# Designing a nanobody against PTS Lac IIA

The target is PTS Lac IIA from Bombilactobacillus mellis.

Target sequence: MEETQLMQIIAQSGTAQSLCQEALNCFQQQQLETGLNKVHQAQTCLKAAQKVHGELLQEFAQENSTETNLLLIHAEDHLTAAETIYALMDNFKVIYQQLEGKK

Starting nanobody, numbered sequentially along the chain: QVQLQESGGGLVQAGGSLRLSCAASGSDESPGVTGWYRQAPGKQRELVAAIIEDGEIIYANSVKGRFTISRDNAANTVYLQMNSLKPEDTAVYYCNVLAVTEDDEAEDYWGQGTQVTVSS

Structure prediction before any mutation:
Amino acid sequence: MEETQLMQIIAQSGTAQSLCQEALNCFQQQQLETGLNKVHQAQTCLKAAQKVHGELLQEFAQENSTETNLLLIHAEDHLTAAETIYALMDNFKVIYQQLEGKK
Amino acid sequence: QVQLQESGGGLVQAGGSLRLSCAASGSDESPGVTGWYRQAPGKQRELVAAIIEDGEIIYANSVKGRFTISRDNAANTVYLQMNSLKPEDTAVYYCNVLAVTEDDEAEDYWGQGTQVTVSS
Repeated sequence: MEETQLMQIIAQSGTAQSLCQEALNCFQQQQLETGLNKVHQAQTCLKAAQKVHGELLQEFAQENSTETNLLLIHAEDHLTAAETIYALMDNFKVIYQQLEGKK
Repeated sequence: QVQLQESGGGLVQAGGSLRLSCAASGSDESPGVTGWYRQAPGKQRELVAAIIEDGEIIYANSVKGRFTISRDNAANTVYLQMNSLKPEDTAVYYCNVLAVTEDDEAEDYWGQGTQVTVSS
């Protein structure tokens, strides 16, 4: 049960990170619309990971569990990384828009 | 629309091998995770293996060392090589993608599944 949830968090967060990186590549190539679509897809993946993570935390609280293992740590690392890069995507969008505007 | 086609299941004796394939086609909006799940009768669907766009691979403990996931990007196909099969591996195997709906929600999109039956 928890193994599947942890693996889902890792995979969905990893996909969100990858999509954010692809979006940055699009911004660098002045493909703003394509890049923003990838940011939207990243947000969707991140929301899915966050939902699974919330369900897992609620289950741990109900069972009074404080169990820690490497898979849990790996999942938390991926989720945090995805949240961090996603939070910066609007800043990157503005930066590249300003660079394009300097014709 | 994303379309998934699973194949390669069947009946095999314990200790045997099978190779599953999942071909994806249709939508250019399919950014989801490519992975394999399985569901035995009366059990919850569980993630067996996943491969992430950056090449990271994860496996469920129950299949580590026996199963190998791989991807052929040119063919848009993901494979699951299953070796040293056990009766406990008997299940319907599904591949999935995570798709974005028109309502901006994440939704799992599943194939029809392929039956794997491992006899003792």

Every structure here, and every gain, loss or tie, is a computed prediction and has not been measured.

## Trial 1: I58D

Binder I58, in CDR2, packs against target M7 and I10. With aspartate there, the design scores far below the starting nanobody, which remains the current lead.

The variant has no reliably predicted binding pose. The likely reason is that a charged carboxylate gives up water to sit against two hydrophobic side chains and gets little in return.

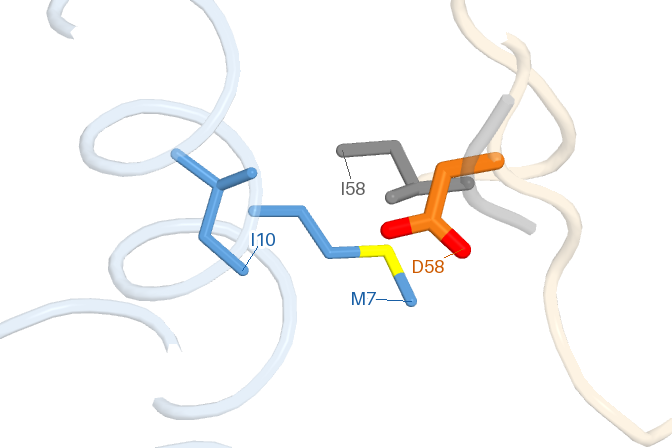
I58D beside target M7 and I10, with the old side chain in gray, the new one in orange and target residues in blue. Dashes in these pictures mark polar contacts in a single prediction; a bond that most other predictions lack is treated as absent in the text.

## Trial 2: G32F/I58L

Binder G32, in CDR1, only grazes target T15, while I58 rests on target M7 and I10. The pair scores above the current lead, and both changes are carried forward.

F32 spreads across target T15, L19, Q41 and C45, and L58 adds target A11 to its contacts. The ring plausibly covers surface that glycine leaves bare, although this trial cannot divide the credit between the changes.

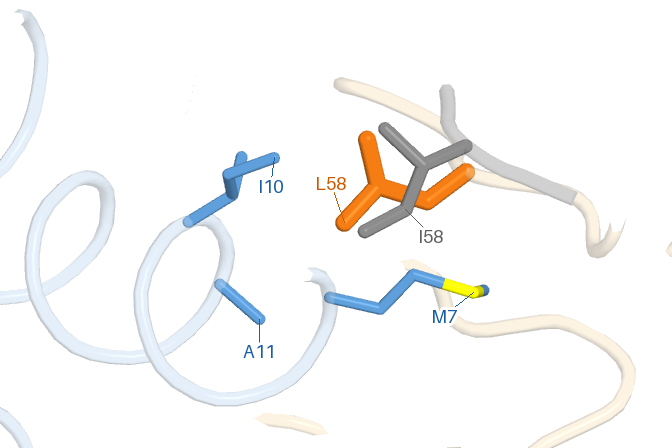
I58L with target M7, I10 and A11.

## Trial 3: I52L/L98V

Binder I52, in CDR2, lies against target A11 and T15, and L98, in CDR3, against target Q12. This variant scores far below the current lead and is dropped.

L52 trades target T15 for I10, while V98 loses target Q12 and merely brushes T44. Binder N61 gains a hydrogen bond and packing with target E3, evidently without compensating. Valine may be too short to reach Q12, but the shift at 52 could also contribute.

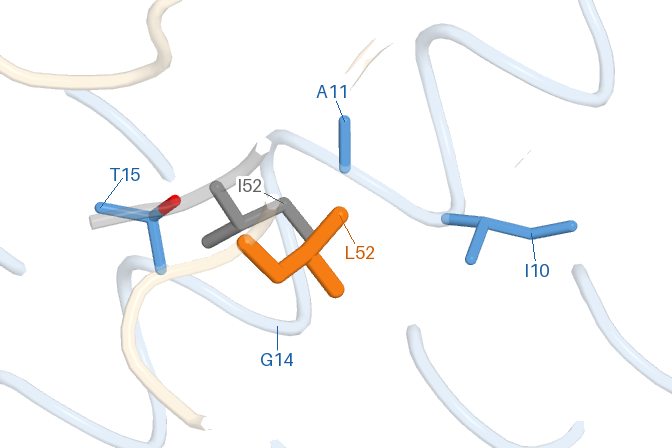
I52L with target I10, A11, G14 and T15.

## Trial 4: F32K/I52L

Binder F32 covers target T15, L19, Q41 and C45, and I52 touches target A11 and T15. The result scores level with the current lead, which stays in place.

K32 keeps only target T15, and L52 sits on target A11 and G14. In CDR3, V100 moves from target T44 to Q41, and D104 gains packing and a hydrogen bond with that same glutamine. These contacts may offset the loss of the ring.

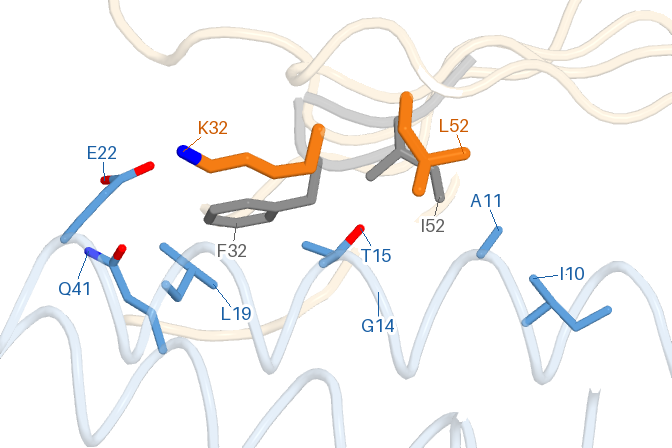
F32K/I52L with target A11, G14, T15, L19 and Q41 among the residues drawn.

## Trial 5: F32N/L58I

This trial replaces binder F32, which spans target T15, L19, Q41 and C45, and restores isoleucine at 58, where leucine meets target M7, I10 and A11. It scores far below the current lead.

The nanobody adopts a different pose, with N32 packing on target A11 and hydrogen bonding to T15, and I58 touching target M7 and L71. A small amide may be unable to hold CDR1 where the ring does, though neither change is isolated here.

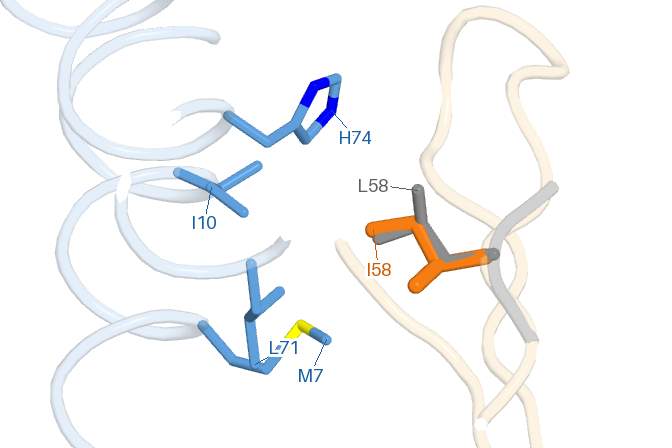
L58I with target M7, I10, L71 and H74, the old binder laid onto the new pose.

## Trial 6: V33L/L58F

Binder V33, in CDR1, contacts target A11, which L58 also touches along with M7 and I10. Enlarging both gives a design that scores far below the current lead.

No dependable pose emerges. Both replacements are hydrophobic, so shape is the more likely problem: two larger side chains near the same stretch of target helix may crowd it.

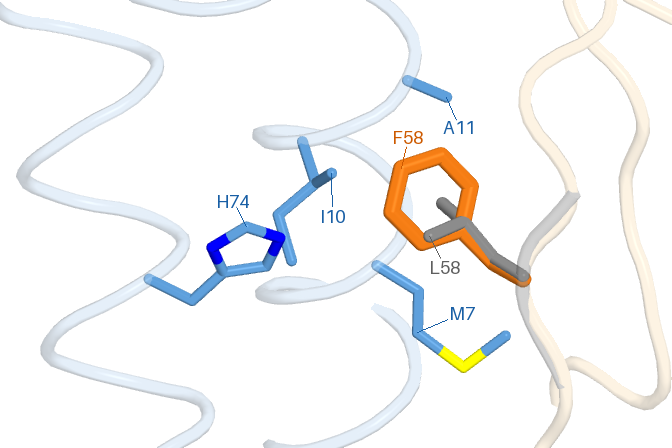
L58F with target M7, I10, A11 and H74, the variant laid onto the earlier design's pose.

## Trial 7: E56L/A106I

Binder E56, in CDR2, lightly touches target I10, H74 and H78, and A106, in CDR3, skims target T44 and A48. The variant scores far below the current lead.

Again the prediction settles on no clear pose, and the faint original contacts do not explain so large a loss. A light contact need not mean there is room for a bulky hydrophobic group.

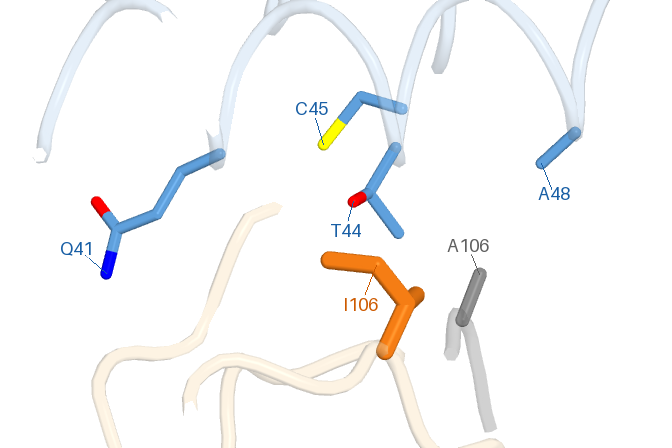
A106I with target Q41, T44, C45 and A48, the variant laid onto the earlier design's pose.

## Trial 8: L58V/D104N

Binder L58 packs against target M7, I10 and A11, while D104, in CDR3, both packs on and hydrogen bonds to target H40. Together the changes score far below the current lead.

V58 reaches only target M7, which binder A60 now also touches. N104 leaves target H40 and bonds to target N37. The loss could come from thinner hydrophobic packing, from removing a carboxylate well suited to histidine, or from both.

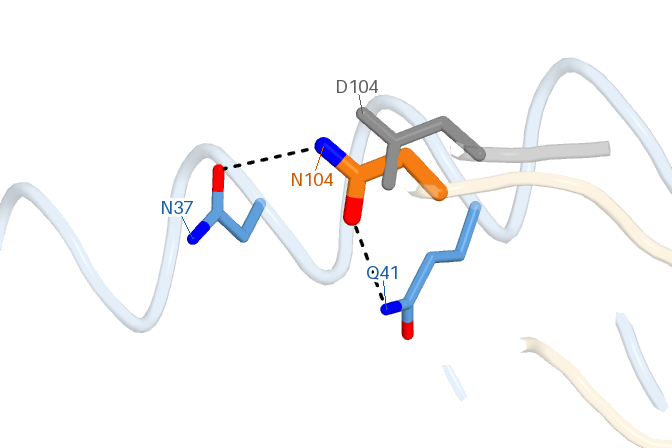
D104N with target N37 and Q41, the old binder laid onto the new pose.

## Trial 9: L58M/D104T

The same two binder residues change: L58, on target M7, I10 and A11, and D104, bonded to target H40. This combination scores below the current lead and is set aside.

M58 keeps leucine's partners, and binder V100 gains target Q41, but T104 hardly reaches target H40. The missing hydrogen bond is the most visible explanation, although methionine's flexibility may also carry a cost.

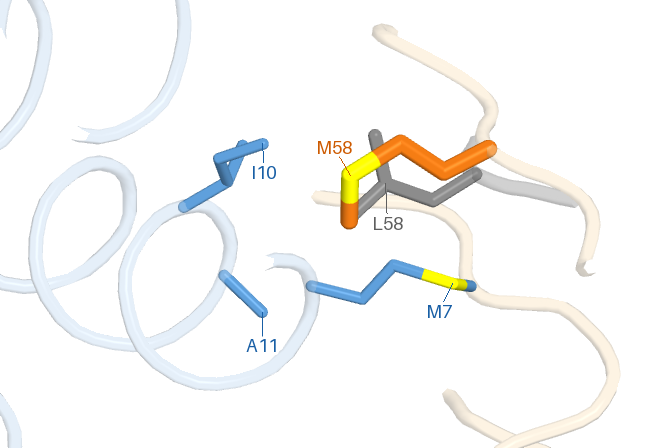
L58M with target M7, I10 and A11.

## Trial 10: I52L/Y59P

Binder I52 rests on target A11 and T15, while Y59, also in CDR2, makes only glancing contact with target M7. The design scores below the current lead.

L52 shifts to target I10 and A11, and P59 grazes target E3 and M7. Binder F32, though unchanged, loses target L19, Q41 and C45. Proline's backbone constraint or leucine's different branching may reposition the binder enough to disturb the ring.

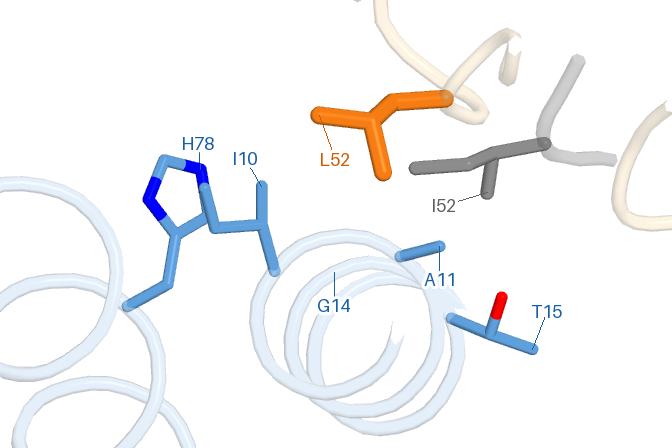
I52L with target I10, A11, G14, T15 and H78.

## Trial 11: F32R/E56F

Binder F32 lies across target T15, L19, Q41 and C45, and E56 sits loosely near target I10, H74 and H78. Their replacement scores far below the current lead.

The pose changes. R32 packs on target A11, G14 and T15 and hydrogen bonds to T15 and S18, while F56 meets target L70, L71 and H74. Both side chains find partners, but apparently in a less favorable arrangement overall.

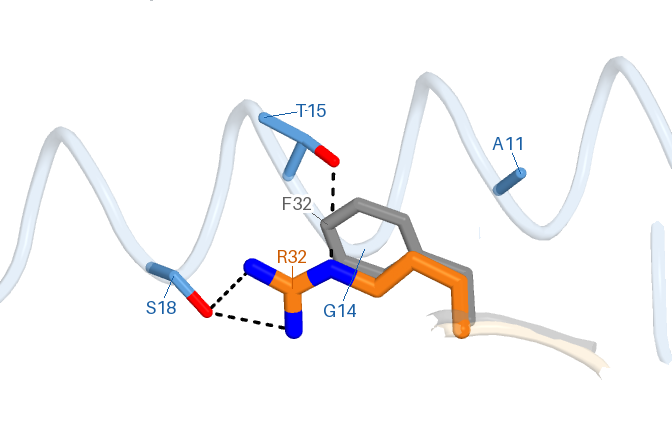
F32R with target A11, G14, T15 and S18, the old binder laid onto the new pose.

## Trial 12: I52A/V100I

Binder I52 contacts target A11 and T15, and V100, in CDR3, contacts target T44. This variant scores above the current lead and takes its place, with both changes retained.

A52 only brushes its predecessor's partners, while I100 packs on target Q41 and T44. Binder D54 gains target S18, and F32 exchanges target L19 and Q41 for Q12. A smaller residue at 52 may let CDR2 settle against the helix, but its effect cannot be separated from that of I100.

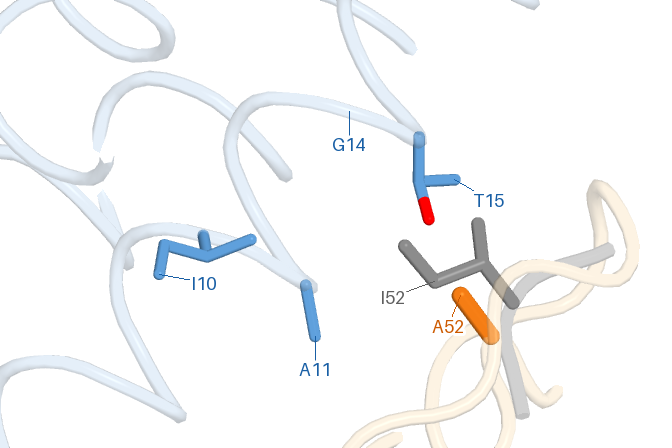
I52A with target I10, A11, G14 and T15.

## Trial 13: I100G

Binder I100 packs against target Q41 and T44. With that side chain removed, the design scores above the current lead and becomes the new one.

G100 makes only faint contact with target T44. Binder F32, however, gives up target Q12, recovers L19 and Q41, and adds T44. The two binder positions probably compete for space, so clearing one lets the ring seat more fully. Glycine's backbone freedom may help too.

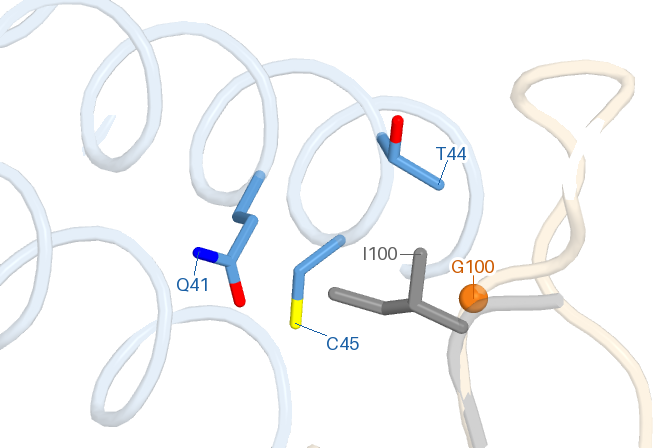
I100G with target Q41, T44 and C45.

## Trial 14: D54P

Binder D54, in CDR2, packs against target S18. The proline variant scores about even with the current lead and is not adopted.

P54 barely reaches the serine. Its binder neighbor E53 loses a hydrogen bond to target S18, but also no longer sits near the like charge of target E22. Lost contact and relieved repulsion may roughly cancel.

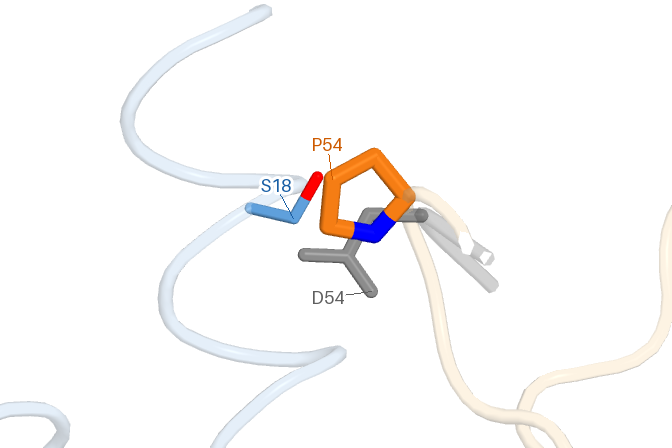
D54P with target S18.

## Trial 15: E29F/L98G

Binder E29, in CDR1, has no consistent contact with the target, whereas L98 packs on target Q12. The pair scores far below the current lead.

No convincing pose is predicted. As in trial 3, shortening residue 98 accompanies a large loss, suggesting that leucine supports the interface or the shape of CDR3. Both trials include another change, so this remains an inference.

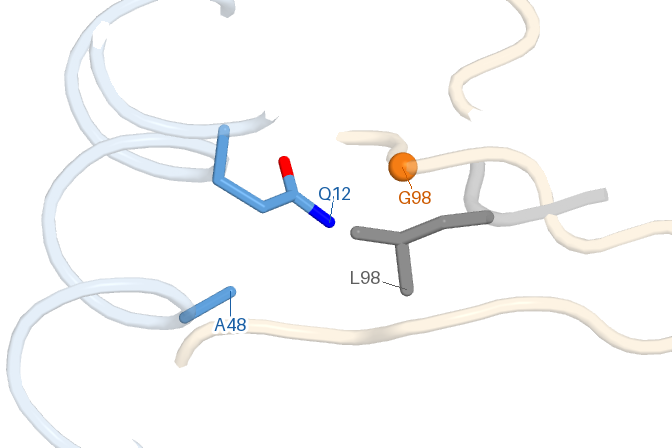
L98G with target Q12 and A48.

## Trial 16: F32N/G100D

Binder F32 packs on target T15, L19, Q41, T44 and C45 and forms a backbone hydrogen bond to T15, while G100 skims target T44. The variant scores far below the current lead.

N32 preserves the backbone bond but packs only on target C45. D100 packs against target T44 and hydrogen bonds to it. That polar contact apparently cannot replace the ring's broad coverage, and placing a charge there may add its own penalty.

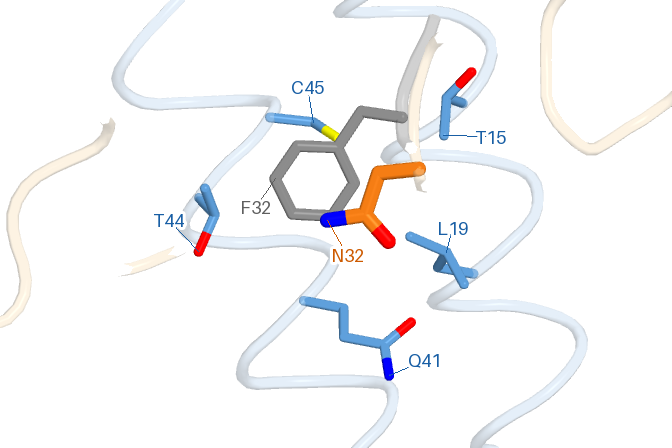
F32N with target T15, L19, Q41, T44 and C45.

## Trial 17: L58I

Binder L58 touches target M7, I10 and A11. Changed to isoleucine on its own, it scores on a par with the current lead, which is kept.

I58 holds target M7 and I10 but loses A11, while binder A60 gains target M7. The two isomers seem interchangeable in this background, which points to position 32 as the likelier source of both the gain in trial 2 and the loss in trial 5.

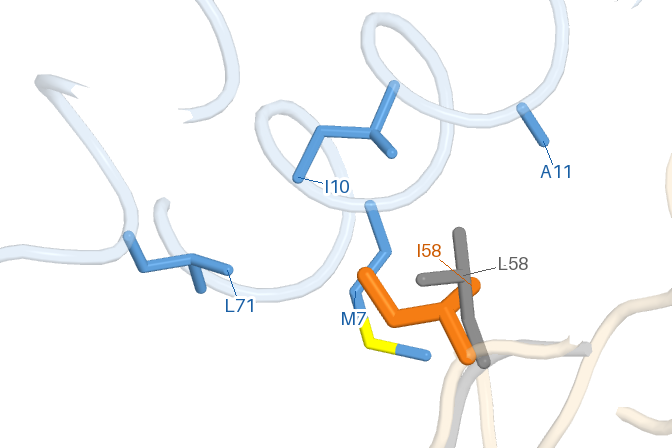
L58I with target M7, I10, A11 and L71.

## The final design

The best design comes from trial 13 and carries G32F/I52A/I58L/V100G. It scores far above the starting nanobody, and its interface is predicted with confidence.

Final sequence: QVQLQESGGGLVQAGGSLRLSCAASGSDESPFVTGWYRQAPGKQRELVAAIAEDGEILYANSVKGRFTISRDNAANTVYLQMNSLKPEDTAVYYCNVLAGTEDDEAEDYWGQGTQVTVSS

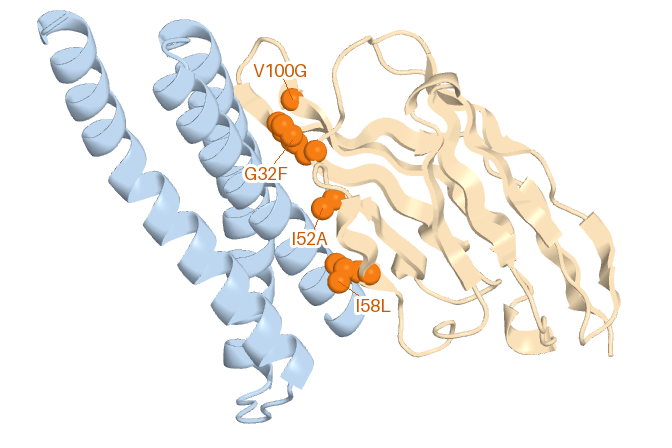
The whole final complex, with the target in pale blue, the binder in pale orange and side chains that differ from the start as orange spheres.

## What this target wants from a binder

The predictions favor a broad aromatic side chain at binder position 32, covering target T15, L19, Q41, T44 and C45, with glycine at 100 apparently leaving it room. Lysine at 32 holds level in one pairing with rearranged contacts, whereas variants with asparagine or arginine fall far behind.

Against target M7 and I10, they favor leucine or isoleucine at binder 58. Aspartate alone is very costly there, and phenylalanine, valine and methionine appear only in lower-scoring pairs. Nearby, the best design has compact V33 and A52 facing target A11.

In CDR3, the predictions support keeping L98 against target Q12 and D104 bonded to target H40. The binder framework also contributes: Y37 hydrogen bonds to target Q8, and the backbones of L47 and N61 bond to target T4 and E3, respectively. These positions are never varied, so their importance is untested.

The predictions argue against charge on the hydrophobic patch at target M7 and I10 and, less certainly because the changes come in pairs, against shortening binder 98 or putting larger hydrophobic groups at 33, 56 and 106. They favor judging each side chain by its effect on its neighbors as well as by its own contacts.